The target was a BrnT family toxin from Treponema: MPKGELIIDGRFEWWSEKNEANIINHGYSFKEIEAVFDDPYFYEMYDRKHSDESQTRYFGLGCIADKFLALQVSFTEKERIHLITARDATPKEREKYYERLRKIYHKM

The starting binder was a nanobody: QVQLVESGGGLVQAGGSLRLSCAASGYTPNINIFGWFRQAPGKEREGVAAMFTRLGYTLYADSVKGRFTISRDKGKNTVYLQMDSLKPEDTATYYCAAEVTLEGGDWEWQWGQGTQVTVSS

Predicted structure:
């Protein structure tokens, strides 16, 4: 499928057709989920299966606290954060996010 | 596997200062947290300070707040613990640690060998 136009929004960017697909498939525009990257507890993971020699891909788990919204995002990052997908975190992902946070605070 | 090497420990009088360093080397997977922990003889290991790597958010144990500062070199995997107004109860082996991501979204902590800090009265 064509990617469409590259949209740049501050420190973020995305292909317009990826954004439209994300709205259809997951119910989120990339614009509305940018705040997840301001979660101080944002948890990012290297995506070995989708990384290659030209770019490194990550998954991230985070929350937009004032909306009580837990998300899983897929992205690459060079100059800007290049958004690929954003969807609701699964129940297992939400549990993992909060378990990790509880364990961090317990250690402190 | 990441390797963490602490330095900067030693003997200091109460009220003094020390700066610990931790160099991360070797293969460096995605590190989400750098941390400093300590263990005194006969006690359990406890968290002292932590830094989340993306935004630089920090956490401190209540016992060290206002006296200890965790920091990091820009663009590098070197982490510091500035310890001011040291007290005899700060005497411990200090460990650098990193939370690294595993496949499947799990995590584990990697640990340095430790450096001794002794605060005399």

Let's begin with the site, numbering each chain sequentially rather than by an antibody scheme. The nanobody lay across two parts of the toxin. One ran from Phe37 to Arg48, passing from helix through loop into strand and mixing aromatic rings with acids such as Glu44, with Glu77 nearby. The other was the C-terminal helix and tail, with Lys96, Arg100, Ile104 and Lys107.

Every structure and binding outcome here was computed, and only experiments could confirm them. Each mutant was made from the best design so far, the incumbent, and compared with it.

## Mutant 1: R54S/L55K/E99D

With R54S/L55K/E99D installed, the nanobody was predicted to be a far inferior binder. In CDR2, Arg54 had formed salt bridges with the target's Glu44 and Glu77, while Leu55 rested against the target's Asp38. In CDR3, Glu99 had paired with the target's Arg100. The mutant could not be placed reliably. Losing arginine's charge was a plausible cause, but the three mutations could not yet be separated.

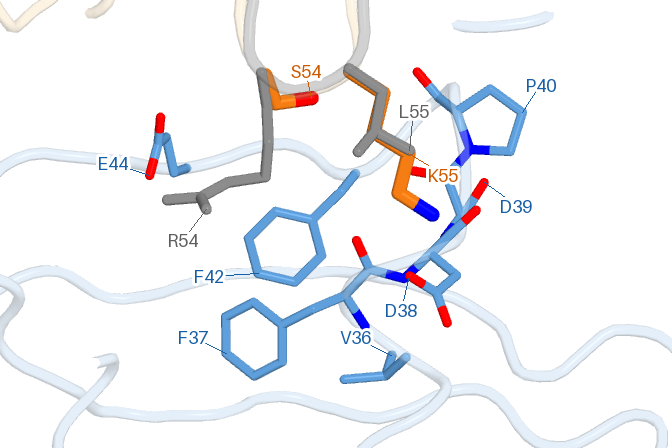
R54S and L55K laid onto the earlier pose near target Phe37, Asp38 and Glu44, with old side chains gray, new ones orange and target residues blue. Here and below, any dashes link polar atoms that lie close in one sampled model; the text goes by what most predictions agree on, which may be fewer bonds.

## Mutant 2: W107D

For W107D, the prediction was a much looser binder than the incumbent. The CDR3 tryptophan had lain against the target's Tyr43, Lys96 and Arg100, and no trustworthy pose emerged without it. An acid might look attractive beside those basic residues, but their long stems also offer nonpolar surface, which a broad ring probably covered far better.

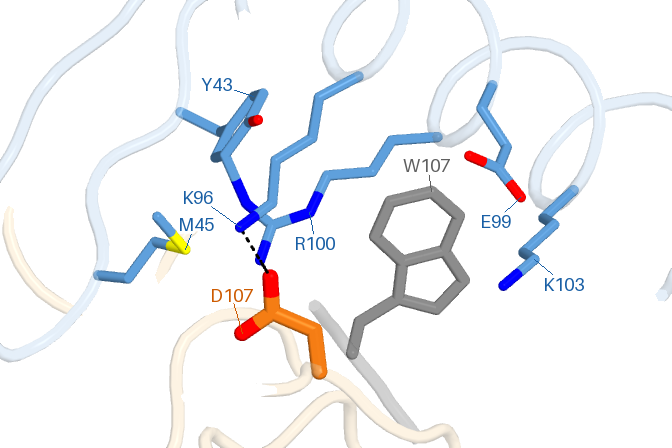
W107D beside target Tyr43, Lys96 and Arg100.

## Mutant 3: N30K/R54D/E103I

It seemed from the modelling that N30K/R54D/E103I bound far less strongly than the incumbent. Asn30, in CDR1, had hydrogen-bonded to the backbone of the target's Glu44, and Glu103, in CDR3, had paired with the target's Arg48. The new arrangement was unresolved. In the old one, isoleucine would forfeit a salt bridge and Asp54 would face two target acids, so either could have hurt.

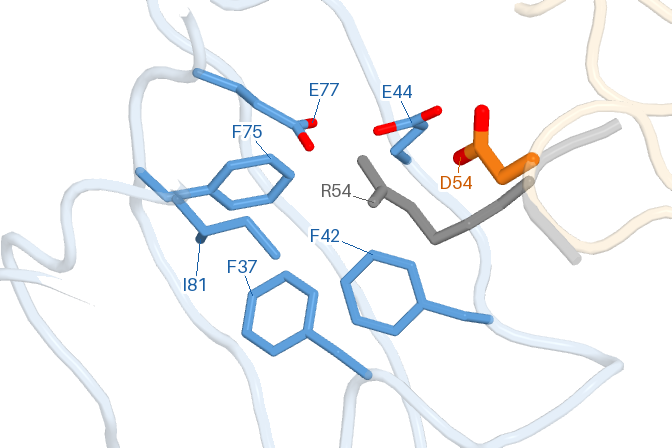
R54D laid onto the earlier pose, near target Phe37, Glu44 and Glu77.

## Mutant 4: P29F/N32Q/I33V

Relative to the incumbent, P29F/N32Q/I33V was predicted to favor complex formation, and all three CDR1 mutations were carried forward. Phe29 reached the target's Tyr46, where proline had made no lasting contact. Gln32 kept asparagine's contact with the target's Tyr43 and its hydrogen bond to the Glu44 backbone, and now also lay against Glu44.

There were losses too. The smaller Val33 only grazed the target's Arg100 and Ile104, whereas isoleucine had rested on Ile104, and the binder's Asn30 let go of target Glu44. No single mutation could claim the gain.

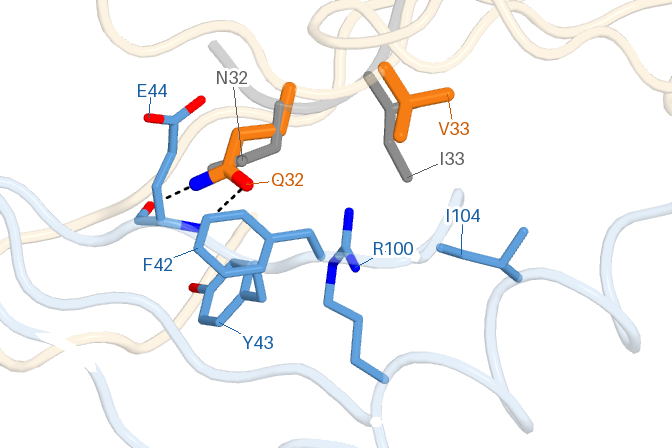
N32Q and I33V near target Tyr43, Glu44, Arg100 and Ile104.

## Mutant 5: Y57W/T101Y/W109E

All told, Y57W/T101Y/W109E was expected to bind much more weakly. The binder's Tyr57 had covered target Pro40 and Tyr41, its Thr101 had touched target Met45, and its Trp109 had leaned on target Lys107. No dependable pose remained. Two larger side chains may have crowded the interface while a third position lost its ring, but the blame could not be apportioned.

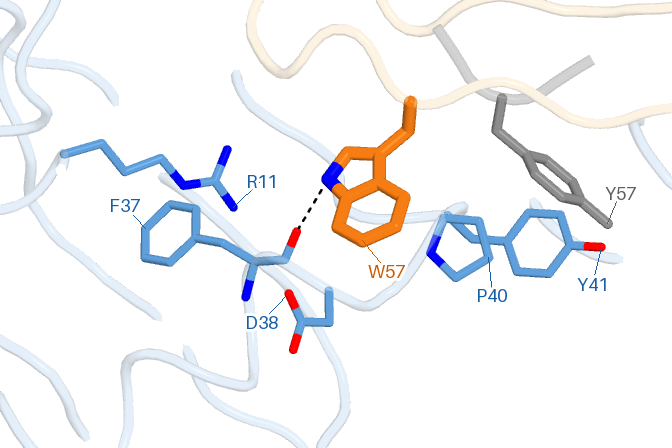
Y57W near target Asp38, Pro40 and Tyr41.

## Mutant 6: F52I

Here was the binder carrying F52I, which fell far short of the incumbent in predicted binding. Phe52, in CDR2, had touched both the target's loop at Tyr41 and its helix at Ile104. Isoleucine is hydrophobic too, yet the complex became uncertain. A short, branched side chain presumably could not span that gap as a flat ring did.

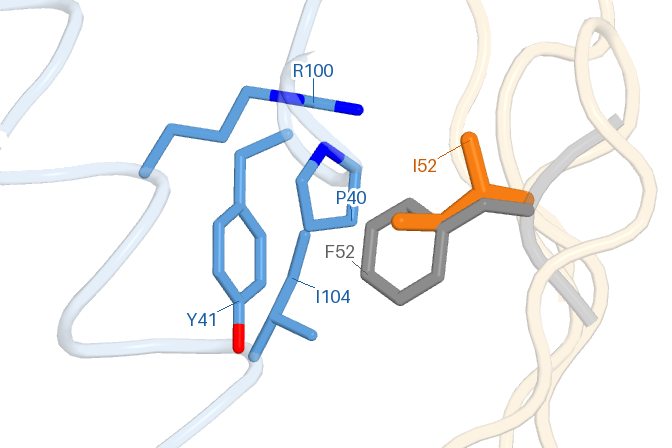
F52I among target Pro40, Tyr41, Arg100 and Ile104.

## Mutant 7: Q32R

With Q32R in place, the model gave a far inferior binder. Gln32 had nestled against the target's Tyr43 and Glu44 and hydrogen-bonded to the latter's backbone. Despite that nearby acid, arginine yielded no convincing pose. The position probably suited a neutral amide, with arginine either too long or too close to the target's Arg100.

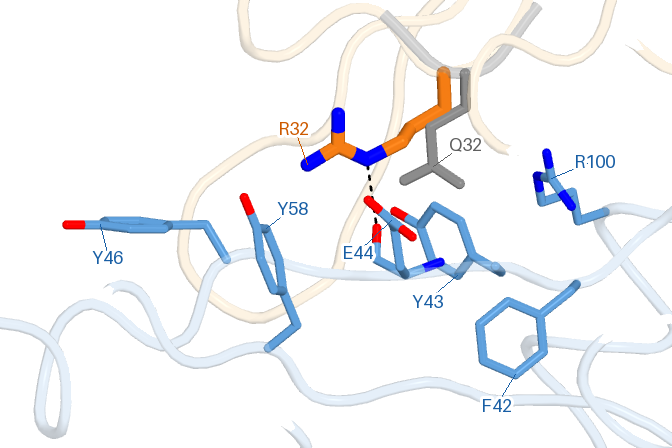
Q32R near target Tyr43, Glu44 and Arg100.

## Mutant 8: F29W/L55F/Y57F

The computed outcome for F29W/L55F/Y57F was a much looser binder, and here the new contacts could be read. Trp29 lost phenylalanine's hold on the target's Tyr46. Phe55 met target Arg11 and Phe37 instead of Asp38. Phe57, lacking tyrosine's hydroxyl, kept target Pro40 but lost Tyr41. The new contacts apparently did not make up for the old, although no mutation was isolated.

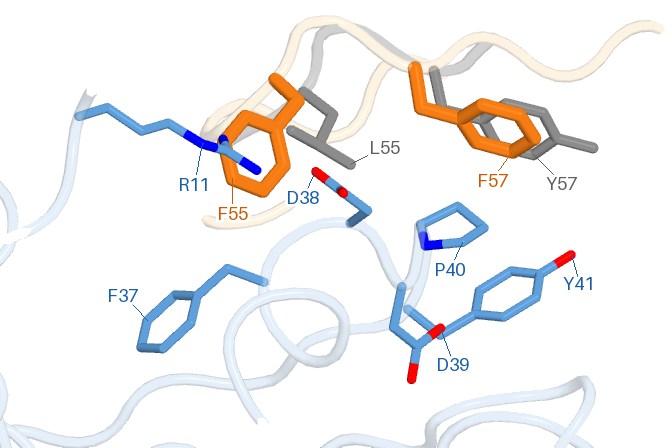
L55F and Y57F near target Arg11, Phe37, Asp38, Pro40 and Tyr41.

## Mutant 9: Y57A/E99Y/D106N

Y57A/E99Y/D106N appeared, by prediction, to bind far less strongly than the incumbent, and its position on the target was undetermined. Alanine removed the ring that had covered target Pro40 and Tyr41. The other two mutations neutralized CDR3 acids, Glu99 and Asp106, which had paired with the target's Arg100 and Lys96 respectively. Lost packing and lost charge were both credible explanations.

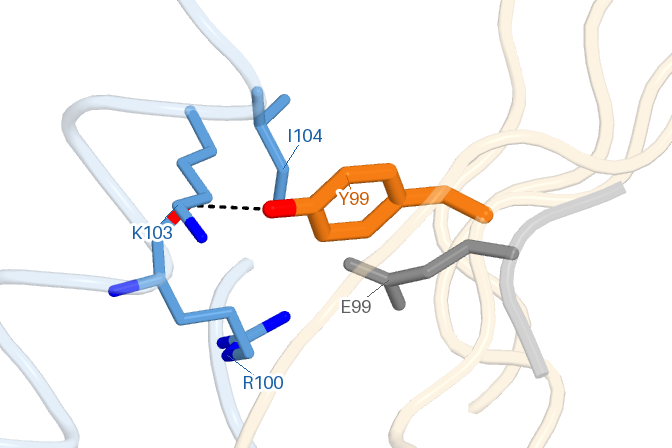
E99Y beside target Arg100, Lys103 and Ile104.

## Mutant 10: F29L/L55F/D106T

Compared with the incumbent, F29L/L55F/D106T strongly disfavored the modelled complex, and no clear pose was found. It removed the ring beside target Tyr46, enlarged the residue beside target Asp38, and took away the acid facing target Lys96. Both L55F and a neutral residue at binder position 106 had now appeared in two failing mutants, though always with other mutations.

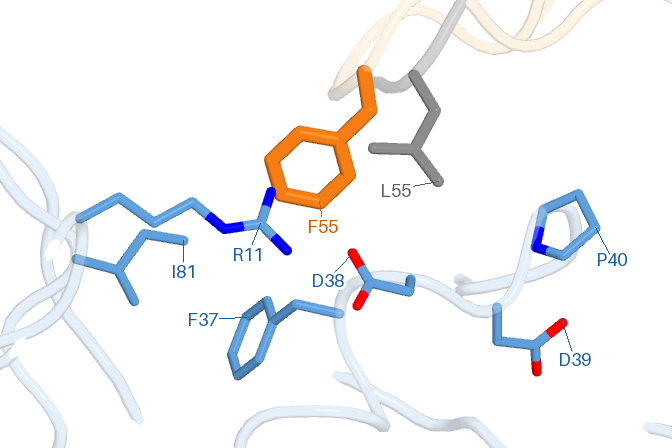
L55F near target Arg11, Phe37 and Asp38.

## Mutant 11: F29P

On balance, F29P was predicted to bind about as well as the incumbent, which kept its place and its Phe29. Restoring proline gave up the contact with the target's Tyr46 at no evident cost. So that aromatic contact looked dispensable, and the earlier CDR1 gain more likely came from N32Q, I33V or the pair.

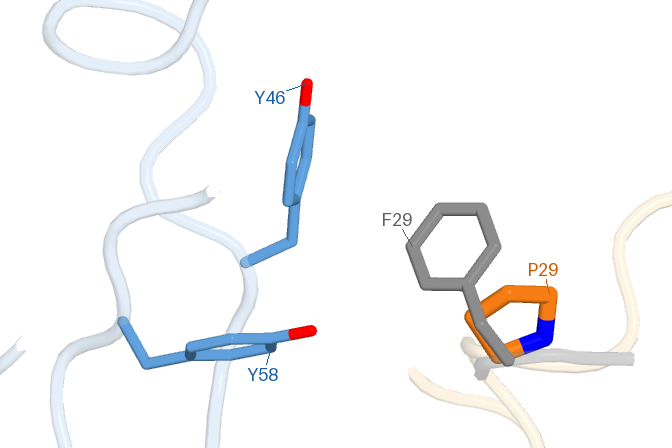
F29P near target Tyr46 and Tyr58.

## Mutant 12: T101K

Next came the binder carrying T101K, which greatly underperformed the incumbent in computed binding. Thr101 had sat against Met45 on the target's strand, and the lysine version could not be positioned with confidence. A long, charged side chain may not fit there, and the target's Lys96 might repel it. Limited room would also be consistent with the earlier mutant containing Tyr101.

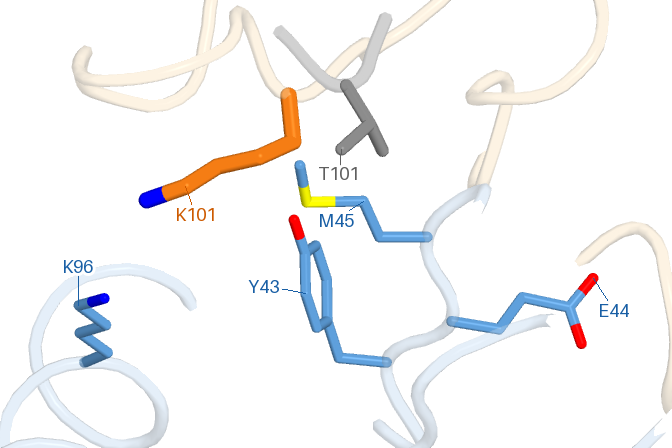
T101K near target Glu44, Met45 and Lys96.

## Mutant 13: V33L/F52Y/G104V

Once V33L/F52Y/G104V was installed, the predicted binder was far inferior and had no settled pose. The binder's Val33 and Gly104 had only brushed the target's helix, while its Phe52 lay against target Tyr41 and Ile104. Every mutation added bulk, and valine would also restrict a CDR3 backbone that glycine left flexible. Crowding was possible, but its source was unclear.

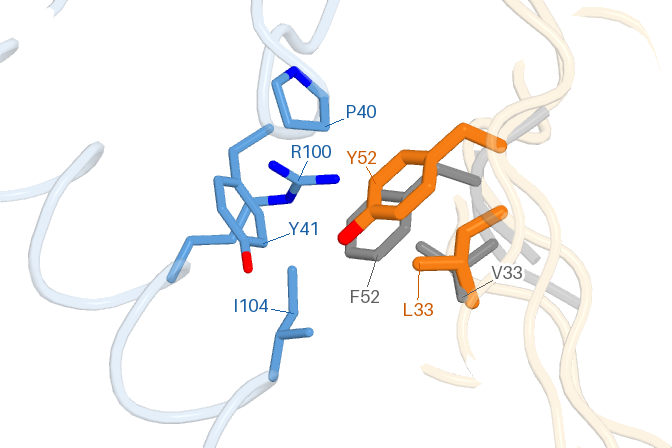
F52Y and V33L near target Tyr41, Arg100 and Ile104.

## Mutant 14: F29P/Q32N/E103P

For F29P/Q32N/E103P, the forecast was much looser binding, with no credible placement. Pro29 had been tolerated alone, and Asn32 had bonded to the target's Glu44 backbone in the starting design. Glu103 was by now only skimming the target's Arg48, so lost contacts explained little. Proline may have distorted CDR3, though shortening the binder's Gln32 could have contributed.

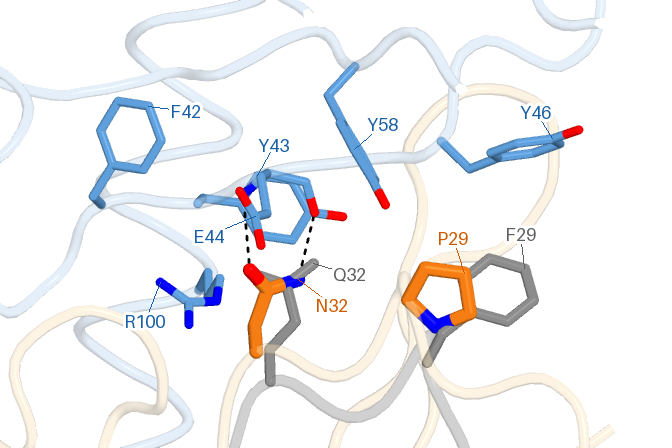
Q32N and F29P near target Tyr43, Glu44 and Tyr46.

## Mutant 15: R54S

It seemed from the calculation that R54S bound far less strongly than the incumbent. Arg54 had bridged the target's Glu44 and Glu77, and serine has neither the reach nor the charge to do so. This single mutation left no reliable pose, which suggested that those salt bridges anchored CDR2 and that their loss could account for the first mutant too.

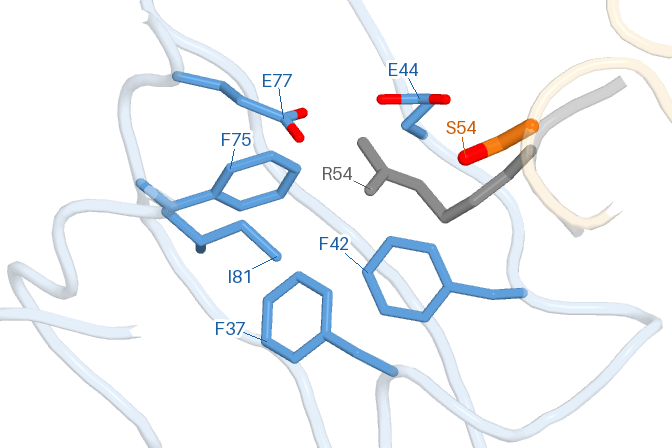
R54S laid onto the earlier pose, near target Phe37, Glu44 and Glu77.

## Mutant 16: Y27F/F52M/R54G

Against the incumbent, Y27F/F52M/R54G was predicted to disfavor the complex heavily, and its geometry stayed uncertain. The binder's Tyr27 had made no consistent contact. Methionine, however, replaced the ring between target Tyr41 and Ile104, and glycine erased the salt bridges to target Glu44 and Glu77. Losing Arg54 was probably enough, so this said little about the other two mutations.

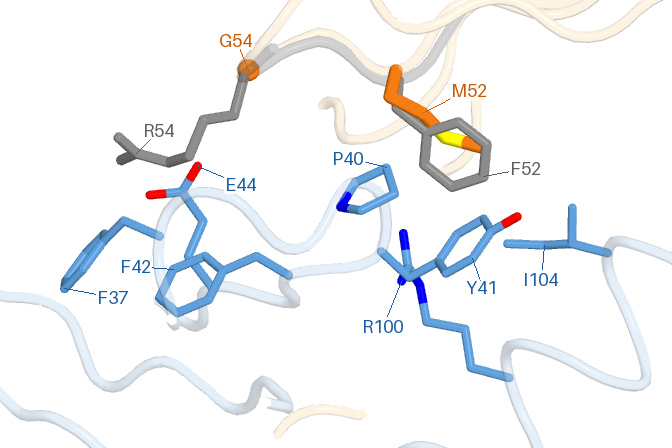
R54G and F52M laid onto the earlier pose, near target Phe37, Tyr41, Glu44 and Ile104.

## Mutant 17: E99D

Taken as a whole, E99D was predicted to bind more strongly, and it became the incumbent. Aspartate kept the salt bridge to the target's Arg100 while giving up glutamate's packing against it.

Other contacts shifted as well. The binder's Asn30 gained a hydrogen bond to target Glu44, its Phe52 reached target Pro40, and its own framework Glu44 paired with target Lys107. Meanwhile, the binder's Gln32 and Gly105 lost touch with target Tyr43, and its framework Phe37 left target Lys107. The shorter acid may have let the whole nanobody settle more favorably, a benefit perhaps masked in the first mutant by the loss of Arg54.

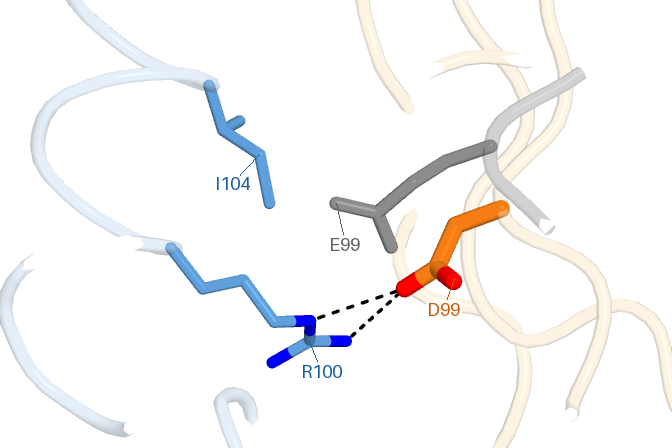
E99D beside target Arg100 and Ile104.

## Mutant 18: F52Y

Then came the binder carrying F52Y, whose predicted binding lagged far behind the incumbent's. Phe52 had been surrounded by the target's Pro40, Tyr41, Leu101 and Ile104, and one added hydroxyl was enough to leave the pose in doubt. That largely nonpolar pocket probably offered it neither room nor a hydrogen-bond partner. Together with F52I, this pointed to a need for phenylalanine's particular shape.

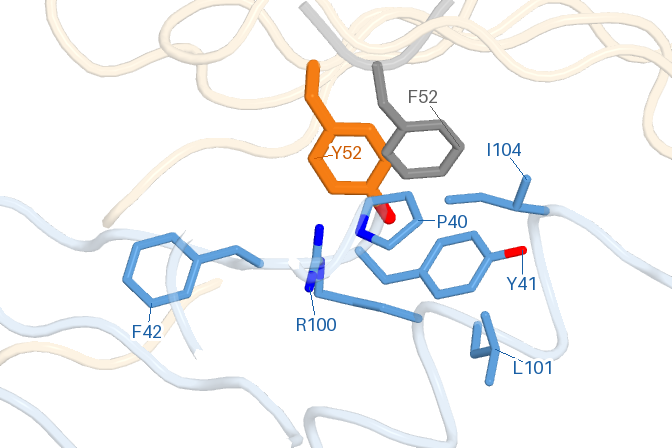
F52Y among target Pro40, Tyr41, Leu101 and Ile104.

## Mutant 19: N30R/F52I/L59Y

With N30R/F52I/L59Y installed, the nanobody was expected to be a far inferior binder. Arg30 traded asparagine's hydrogen bond for salt bridges with the target's Glu44 and Glu77, and touched target Tyr58. But Ile52 merely grazed target Pro40, and Tyr59 lost leucine's packing on target Tyr105, making only glancing contacts.

The binder's Tyr57 also lost its packing and hydrogen bond with target Tyr41, and the framework salt bridge to target Lys107 vanished. Given its earlier result alone, F52I was the leading suspect, and the new salt bridges did not rescue this combination.

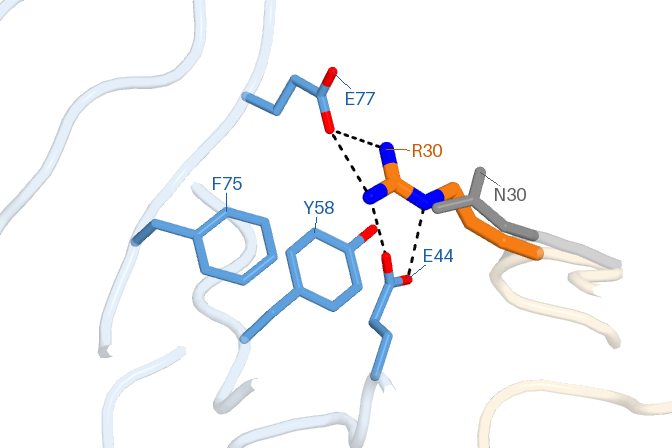
N30R near target Glu44, Tyr58 and Glu77.

## What the predictions favored

The best design overall carried P29F/N32Q/I33V/E99D. It was predicted to bind better than the start, with a moderately confident interface.

Its sequence was: QVQLVESGGGLVQAGGSLRLSCAASGYTFNIQVFGWFRQAPGKEREGVAAMFTRLGYTLYADSVKGRFTISRDKGKNTVYLQMDSLKPEDTATYYCAADVTLEGGDWEWQWGQGTQVTVSS

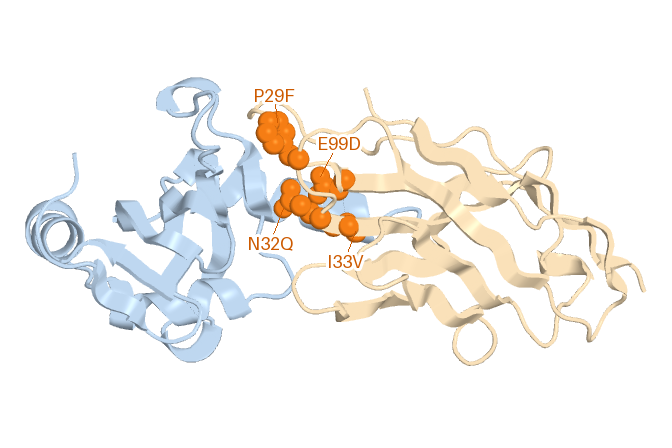
The final complex, with the target pale blue, the binder pale orange and side chains that differ from the start as orange spheres.

So what did this target want? The predictions most clearly favored three binder residues: Phe52 in the nonpolar pocket between the target's loop and helix, Arg54 reaching the target's Glu44 and Glu77, and Trp107 spread across the target's Tyr43 and helix. Around them, they favored a short acid at binder position 99 facing target Arg100, a neutral amide at 32 and a compact threonine at 101 along the target's strand. Gln32 and Val33 were supported only together, the ring at 29 looked optional, and the case for keeping Tyr57 rested on combined mutations.

The predictions argued against removing the charge at binder position 54, replacing the ring at 52 or adding a hydroxyl to it, trading Trp107 for an acid, and putting long basic side chains at 32 or 101. In these models, an opposite charge nearby was not reason enough for a mutation, and the side chain's shape seemed to matter just as much.